Substitutions in a nanobody designed against a Vibrio DUF4276 family protein

The target is a DUF4276 family protein from Vibrio.

Target sequence: MIYILVEGSDDKRFVESVLKPILSKHYSNIKVWEYAKKKDLMIENFLKSITSMGADCLFLADADNNCAEKVKASYLSKFKYLKSDRLYVVLREIEAWYLSGIDENNTHIKLTKKIPDDTSNITKEMFASYFMRLTCTEAKIESLTDFNFALAAKRNSSFNNLISQY

Starting nanobody, numbered sequentially along the chain: QVQLVESGGGLVQAGGSLRLSCAASGFTVSDNDMRWYRQAPGKEREWVAAIFKNEGRQYYADSVKGRFTISRDNAKNTVYLQMNSLKPEDTAVYYCNVKIKRADGKWDEYWGQGTQVTVSA

Backbone model:
Amino acid sequence: MIYILVEGSDDKRFVESVLKPILSKHYSNIKVWEYAKKKDLMIENFLKSITSMGADCLFLADADNNCAEKVKASYLSKFKYLKSDRLYVVLREIEAWYLSGIDENNTHIKLTKKIPDDTSNITKEMFASYFMRLTCTEAKIESLTDFNFALAAKRNSSFNNLISQY
Amino acid sequence: QVQLVESGGGLVQAGGSLRLSCAASGFTVSDNDMRWYRQAPGKEREWVAAIFKNEGRQYYADSVKGRFTISRDNAKNTVYLQMNSLKPEDTAVYYCNVKIKRADGKWDEYWGQGTQVTVSA
Repeated sequence: MIYILVEGSDDKRFVESVLKPILSKHYSNIKVWEYAKKKDLMIENFLKSITSMGADCLFLADADNNCAEKVKASYLSKFKYLKSDRLYVVLREIEAWYLSGIDENNTHIKLTKKIPDDTSNITKEMFASYFMRLTCTEAKIESLTDFNFALAAKRNSSFNNLISQY
Repeated sequence: QVQLVESGGGLVQAGGSLRLSCAASGFTVSDNDMRWYRQAPGKEREWVAAIFKNEGRQYYADSVKGRFTISRDNAKNTVYLQMNSLKPEDTAVYYCNVKIKRADGKWDEYWGQGTQVTVSA
């Protein structure tokens, strides 16, 4: 059993669509839990419960404007029951992972510009600019259609770091 | 050839429910990502819901989340949109959509004719 802790609904959607199929080869039961609206004490108590059950954990955190090591250190100092080898930092936000899997040569999506070879600096604000006439939510959903894992791993080192474990 | 036929539209009072059907032919619904869109008079077509191929992950526009449910019946090759707690702003023509990847890697897009949904105050 594995619990995947994610910041919000956009992260949950990505995990359920892209990561869950990969993780299902290793775990019979996968639960995704959103932490952004939870108090730190609730998050810590949930992490403690996961440890007490003997279940595995993946914790995803956005880097935003910080380096990955500072973000990682901050979370580890805040949550006693969070292990460093279970904490993965997303570069820069989950939207960069959504964008990274779009194969421009084989997509149904009308893009406004070429997707960068390195998406590690793409913010949620920049994400929307790549899509013609789509709301942010629709663009995220359409990005998941026929998601290209190999291309995403090439484009985003934080995505590659996570999927290489499985 | 690929064909999508919507049905189940009609007139309903606010707070009511309708179930739309999209009968598909020429392809297998479970092998493709299926979508509902709607277009209100004088507005651009907007996305409503999607059900993804294989395991059938469901996604919704914020305006309908919690009220609408997309589903499919693979034996009937049919997609459904259950619409609950209907509001006047849900009044639109509802369209079923599929985007199908060809062997050459290019994508074809198909639309149904649409079914009218009218929600009165």

Binding has not been measured, and all structures and outcomes described here are computed predictions.

The D104Q mutant, altered in CDR3, is about as likely to bind as the starting nanobody, by the model. Asp104 only grazes the target's Asn106, whereas glutamine rests against it. The backbone of binder Gly105 also gains a hydrogen bond to Asn106, and binder Arg57 a salt bridge to target Glu16. These additions bring no clear benefit, and the starting design remains the parent sequence.

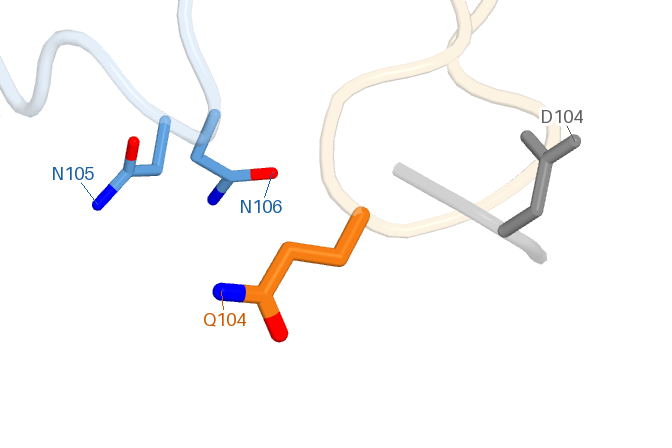
D104Q near target Asn105 and Asn106, with the old binder laid onto the new pose, the old side chain gray, the new one orange and target residues blue. These views use one predicted model apiece and draw its polar contacts as dashes; the description keeps to bonds found in a majority of the models.

N54F, in CDR2, makes the nanobody more likely to bind in the model. Asn54 has no consistent contact, but phenylalanine lies against Pro21 in a target helix, probably covering a nonpolar surface that the small amide leaves unused. Salt bridges also appear from binder Glu55, Arg57 and Lys99 to target Lys20, Glu16 and Glu142, respectively. This mutant becomes the parent sequence.

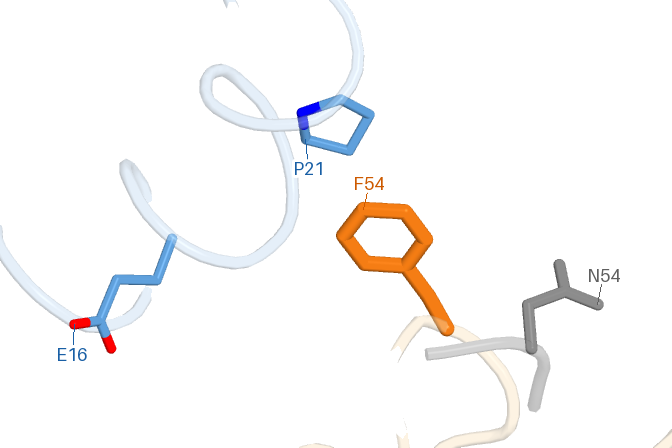
N54F with target Glu16 and Pro21.

With Y59H, also in CDR2, the predicted likelihood of binding rises. Tyr59 sits against the target's Arg13 and Ile141 and hydrogen bonds to its Ser17. Histidine keeps the contacts with Arg13 and Ile141 but hydrogen bonds to Arg13 instead of Ser17. The smaller ring may fit better here, and its unprotonated nitrogen can accept a hydrogen bond from arginine. The substitution is carried forward.

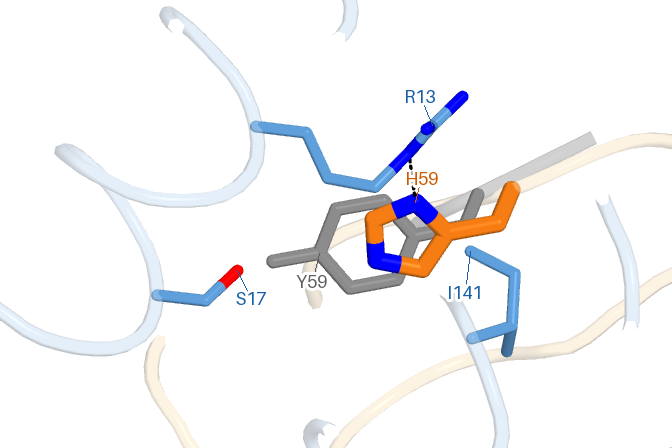
Y59H with target Arg13, Ser17 and Ile141.

D104T leaves the modelled chance of binding essentially unchanged. Threonine, like aspartate, only brushes the target's Asn106, although a salt bridge appears elsewhere between the binder's framework Glu44 and target Arg133. Position 104 seems too peripheral for its charge to matter much, and Asp104 stays.

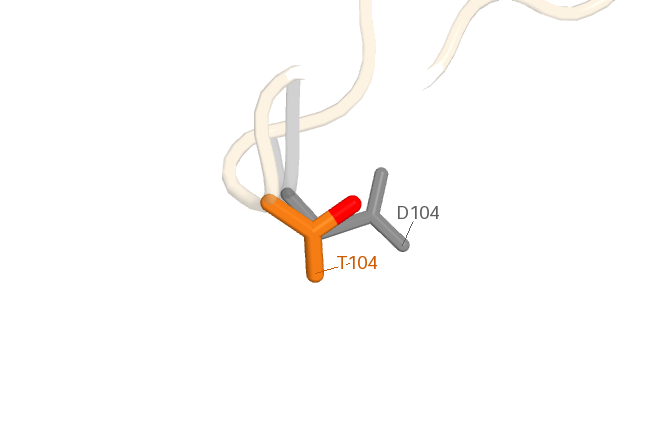
Close-up of D104T, with no target residue near enough to be drawn.

A mutant combining F52K and R57L in CDR2 with D104N in CDR3 is less likely to bind, according to the model. Phe52 covers the target's Ile141 and Leu144, while lysine instead hydrogen bonds to Thr145 and the Ile141 backbone. Leu57 lies along target Glu16 and Ser17 without arginine's polar bonds to Glu16, and Asn104 makes no lasting contact.

Binder Lys53 and Lys101 gain bonds to target Asp146 and Asn106, respectively, but binder Arg35 loses its hydrogen bond to Thr145, and Phe54 and Glu55 lose their packing against target Pro21 and Lys20. Placing a charge beside a hydrophobic patch is a plausible cause, though the substitutions cannot be separated. None is kept.

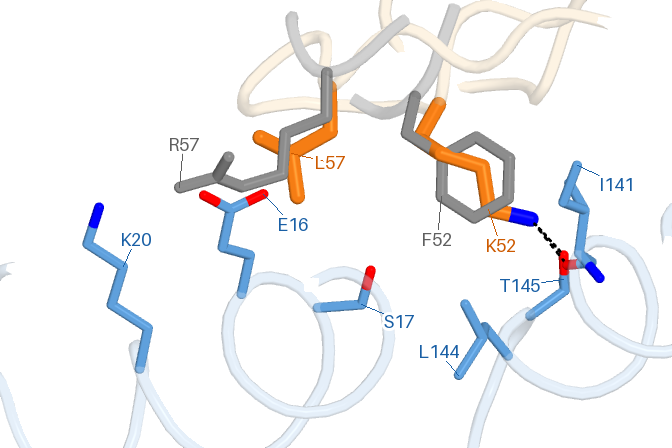
R57L and F52K with target Glu16, Ser17, Lys20, Ile141, Leu144 and Thr145.

The model rates the mutant carrying R57K in CDR2 and K99N and W107T in CDR3 far less likely to bind. It cannot place this nanobody reliably, so only the old contacts are informative. Arg57 bonds to target Glu16, and Lys99 touches target His108 and pairs with Glu142. Trp107 spreads across the target's loop residues Thr107, His108, Thr145 and Asp146 and hydrogen bonds to the Asn106 backbone. Threonine is unlikely to replace so broad a surface, but the other substitutions may also contribute. The parent sequence stands.

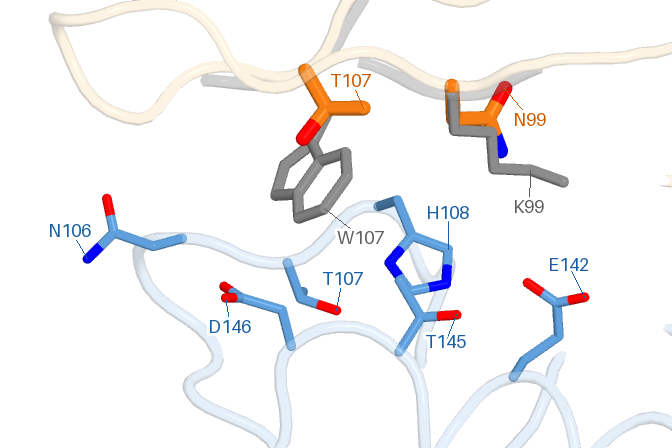
W107T and K99N laid onto the earlier design's pose, with target Asn106, Thr107, His108, Glu142, Thr145 and Asp146.

D31S and N32Y in CDR1, together with R57L, give a mutant that the model finds more likely to bind. Positions 31 and 32 have no persistent target contact before or after. Arg57 forms a salt bridge and a backbone hydrogen bond with target Glu16, but also sits near the like-charged Lys20. Leucine gives up those bonds, removes the repulsion and settles against Glu16 and Ser17, which may be a favorable exchange. However, R57L also occurs in the poorer mutant containing F52K, and the CDR1 changes could act indirectly, so no single substitution can be credited. All three enter the parent sequence.

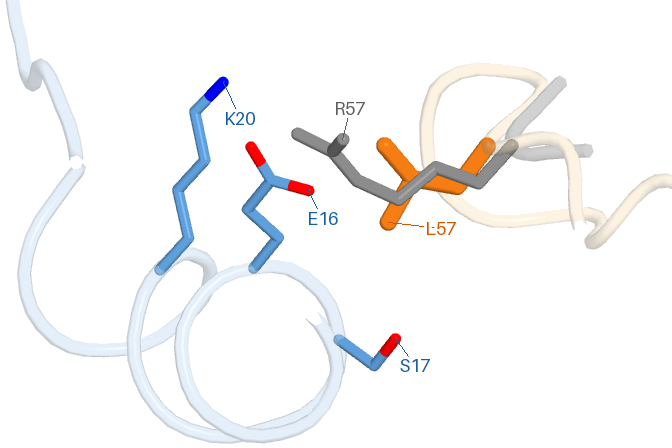
R57L with target Glu16, Ser17 and Lys20.

D33Q, in CDR1, sharply lowers the predicted likelihood of binding. Glutamine preserves the hydrogen bond that Asp33 makes to target Thr145, but binder Arg35 loses its own bond to Thr145, and Phe54 leaves target Pro21. The extra length or the missing charge may disturb the neighboring arginine and shift the nanobody. Asp33 is retained.

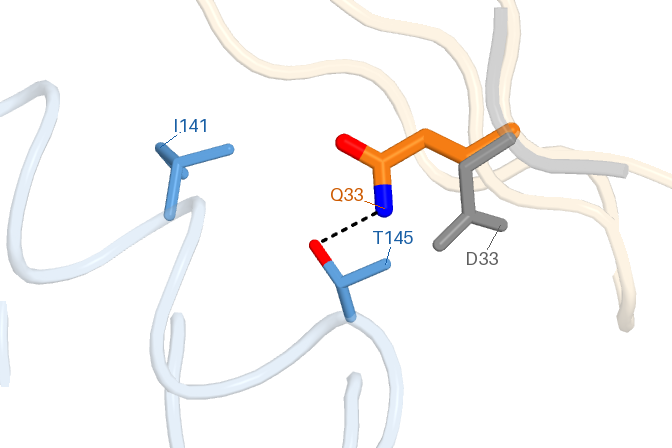
D33Q with target Ile141 and Thr145.

Binding is much less likely, by the model, when R35M in CDR1 is combined with L57H and D104E. Arg35 forms a salt bridge with target Glu142 and a hydrogen bond with Thr145, whereas methionine merely skims these residues and Ile141. His57 touches target Glu16 but no longer Ser17, and Glu104 remains marginal at Asn106.

Binder Asp33 loses its bond to Thr145, and Trp107 separates from target Thr107 and Thr145. New contacts from binder Tyr37, Phe52 and Gly105 do not compensate. Loss of arginine's charge and hydrogen bond donors is a likely, though not isolated, cause, and the mutant is discarded.

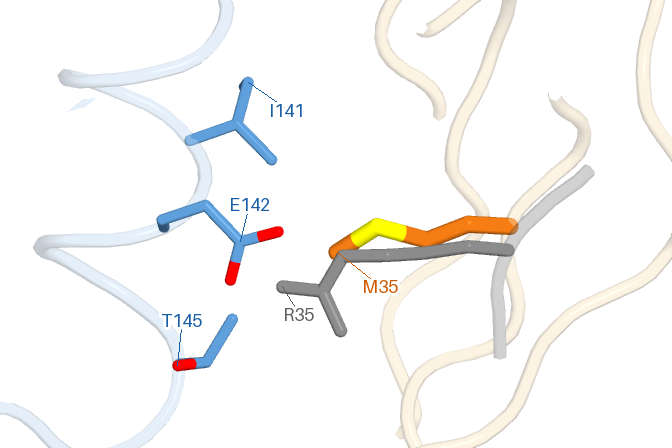
R35M with target Ile141, Glu142 and Thr145.

The CDR2 substitutions F54M, L57D and H59Y together make the nanobody far less likely to bind in the prediction. Phe54 rests on target Lys20 and Pro21 in the parent sequence, but methionine holds neither. Asp57 replaces leucine's packing with a negative charge near target Glu16. Tyr59 still meets target Arg13 and Ile141 but lacks histidine's hydrogen bond, and binder Glu55 loses its salt bridge to Lys20. Each change plausibly loosens the hold on this helix, and none is adopted.

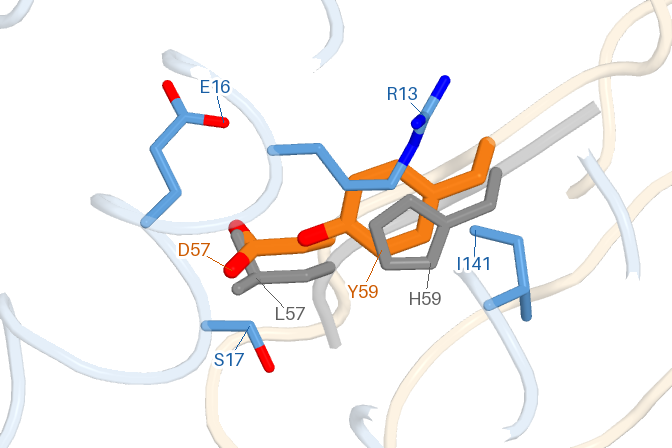
H59Y and L57D with target Arg13, Glu16, Ser17 and Ile141.

For the mutant with D33N, F52V and the CDR3 substitution G105L, the modelled chance of binding falls steeply. Valine, apparently too short, loses the contacts of Phe52 with target Ile141 and Leu144. Leu105, like glycine, hardly reaches target Asn106. Asn33 keeps the hydrogen bond to target Thr145, yet binder Arg35 and Phe54 lose the same contacts as in D33Q, and the Glu55 bridge to target Lys20 breaks. Since asparagine matches aspartate in size, the recurrence hints that charge matters at position 33, although the accompanying changes leave this uncertain. The parent sequence is unchanged.

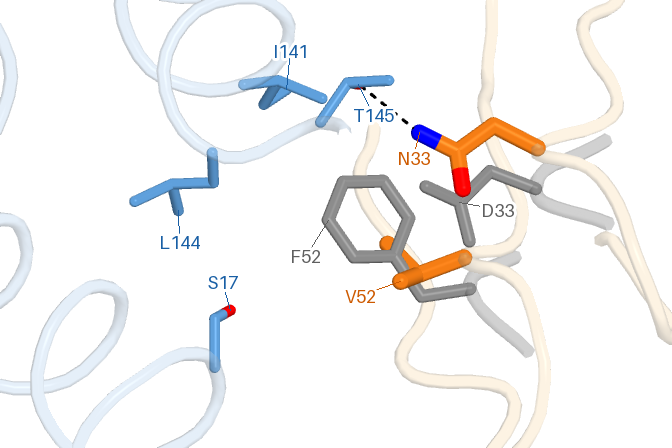
F52V and D33N with target Ser17, Ile141, Leu144 and Thr145.

Combining D33Y, G105I and W107N yields a mutant far less likely to bind, by the model, which finds no dependable arrangement for the complex. A bulky ring replaces the aspartate that bonds to target Thr145, a branched residue replaces the flexible glycine near target Asn106, and a small amide replaces the tryptophan spanning the target's loops. Any of these could be responsible, and all are dropped.

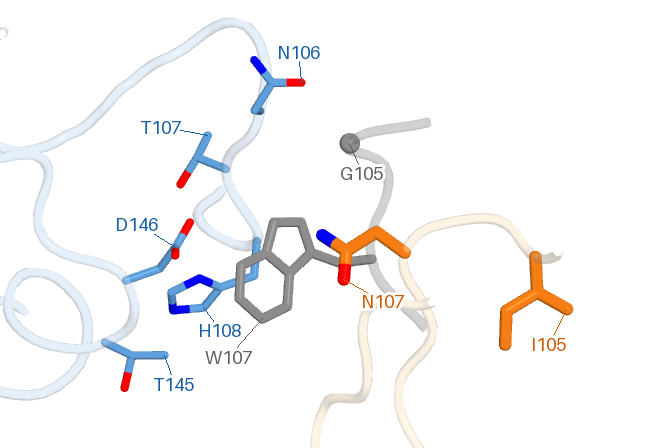
W107N and G105I laid onto the earlier design's pose, with target Asn106, Thr107, His108, Thr145 and Asp146.

R35W with the charge reversals E55K and K99E greatly reduces the predicted likelihood of binding. The position of this mutant on the target is also unresolved. In the parent sequence, Arg35 and Lys99 both pair with target Glu142, and Glu55 pairs with target Lys20. The substitutions remove these partners and would bring like charges toward both target residues, which probably explains the decline. The mutant is not carried forward.

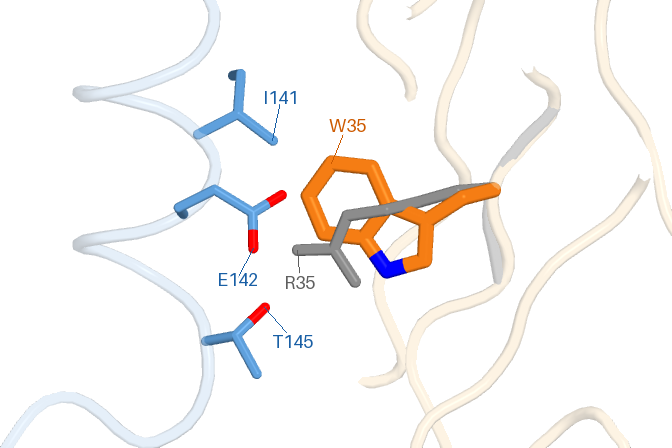
R35W laid onto the earlier design's pose, with target Ile141, Glu142 and Thr145.

The H59D mutant is much less likely to bind, the model indicates. Aspartate forms a salt bridge with target Arg13 and still touches Ile141, but loses the ring's packing against Arg13. Binder Phe54 gains contact with target Ser17, while Asp33, Phe52 and Glu55 lose their respective interactions with target Thr145, Leu144 and Lys20. A compact ring may seat the nanobody in a way that the new charge pair cannot, and His59 stays.

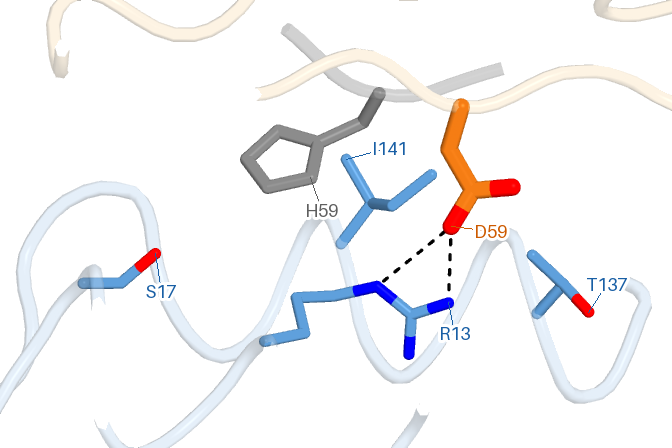
H59D with target Arg13, Ser17, Thr137 and Ile141.

After E55G, in CDR2, the model judges binding less likely. Glu55 both lies against target Lys20 and forms a salt bridge with it, and glycine does neither. No other contact changes, suggesting that this pairing is useful in itself, although glycine may also loosen the loop. The parent sequence keeps Glu55.

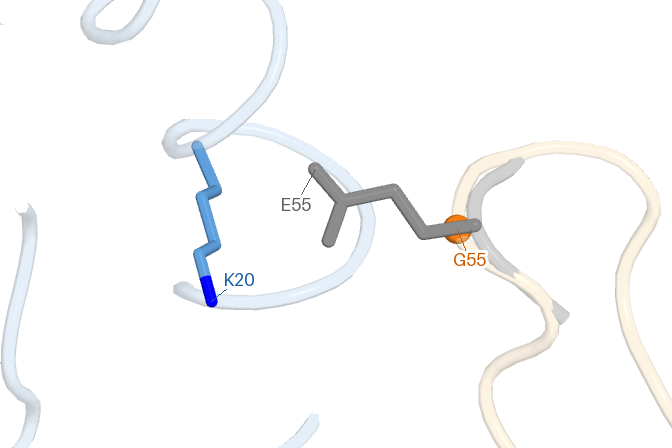
E55G with target Lys20.

A mutant bearing F54L in CDR2 and K101Y and D104Y in CDR3 is predicted to be far less likely to bind. Leu54 keeps contact with target Pro21 but exchanges Lys20 for Ser17, and binder Glu55 loses its bridge to Lys20. Tyr101 gives up lysine's salt bridge to target Asp146 to lean on and hydrogen bond to Asn106, while binder Trp107 loses its bond to that residue's backbone. Tyr104 makes no stable contact. The cost may come from either loop, and the substitutions are set aside.

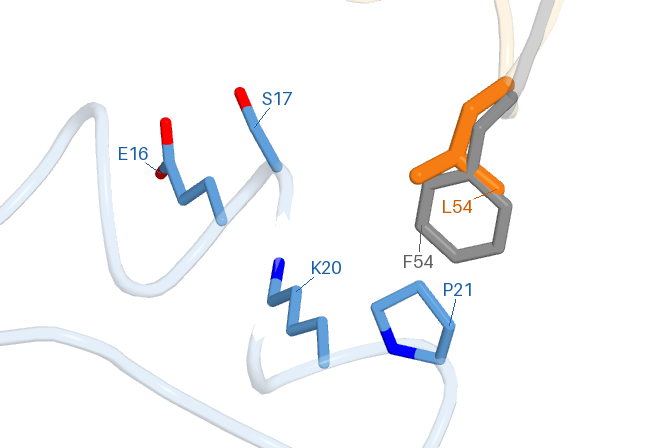
F54L with target Glu16, Ser17, Lys20 and Pro21.

K101N alone leaves the nanobody less likely to bind in the model. Asparagine replaces the salt bridge to target Asp146 with hydrogen bonds to Asp146 and Asn106, and binder Trp107 gains a hydrogen bond to Asn106. These neutral bonds appear to be worth less than the charge pair, so Lys101 is retained.

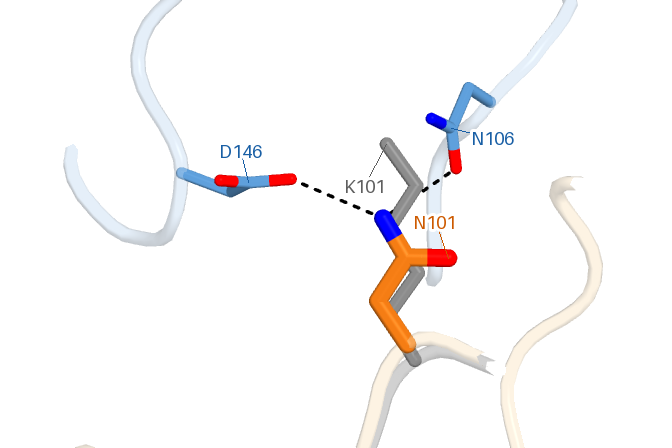
K101N with target Asn106 and Asp146.

The best design carries D31S, N32Y, N54F, R57L and Y59H. By the model, it is far more likely to bind than the starting nanobody, and its interface is predicted with confidence.

Final sequence: QVQLVESGGGLVQAGGSLRLSCAASGFTVSSYDMRWYRQAPGKEREWVAAIFKFEGLQHYADSVKGRFTISRDNAKNTVYLQMNSLKPEDTAVYYCNVKIKRADGKWDEYWGQGTQVTVSA

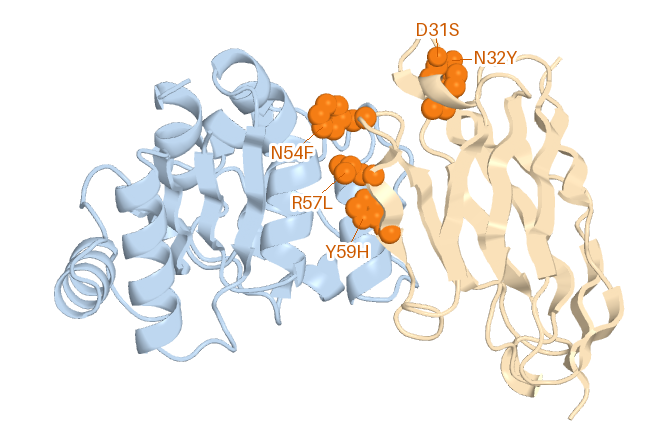
The final complex, with the target pale blue, the binder pale orange and side chains that differ from the start as orange spheres.

Along the target helix from Arg13 to Pro21, the predictions favor close packing with well-placed polar partners: binder Phe54 over Lys20 and Pro21, Glu55 paired with Lys20, and the compact His59 ring against Arg13 and Ile141. Leu57 suits the surface at Glu16 and Ser17, though it is never tested alone. On the helix bearing Ile141, the favored designs supply large aromatic side chains, with binder Phe52 covering Ile141 and Leu144 and framework Trp47, which is never varied, covering Thr137, Glu138 and Ile141.

At the target's acidic Glu142 and Asp146, the predictions favor positive charge from binder Arg35, Lys99 and Lys101, with Asp33 joining Arg35 at target Thr145 and the broad Trp107 ring spanning the nearby loops. The evidence for positions 35, 52, 99 and 107 comes only from combined substitutions, and position 104 offers little. The predictions argue against shrinking the aromatic residues at 52, 54 and 107, replacing Asp33, removing the charges at 55 and 101, or placing like charges near target Glu16, Lys20 and Glu142. They also disfavor gaining a local hydrogen bond or salt bridge at the expense of the surrounding contacts.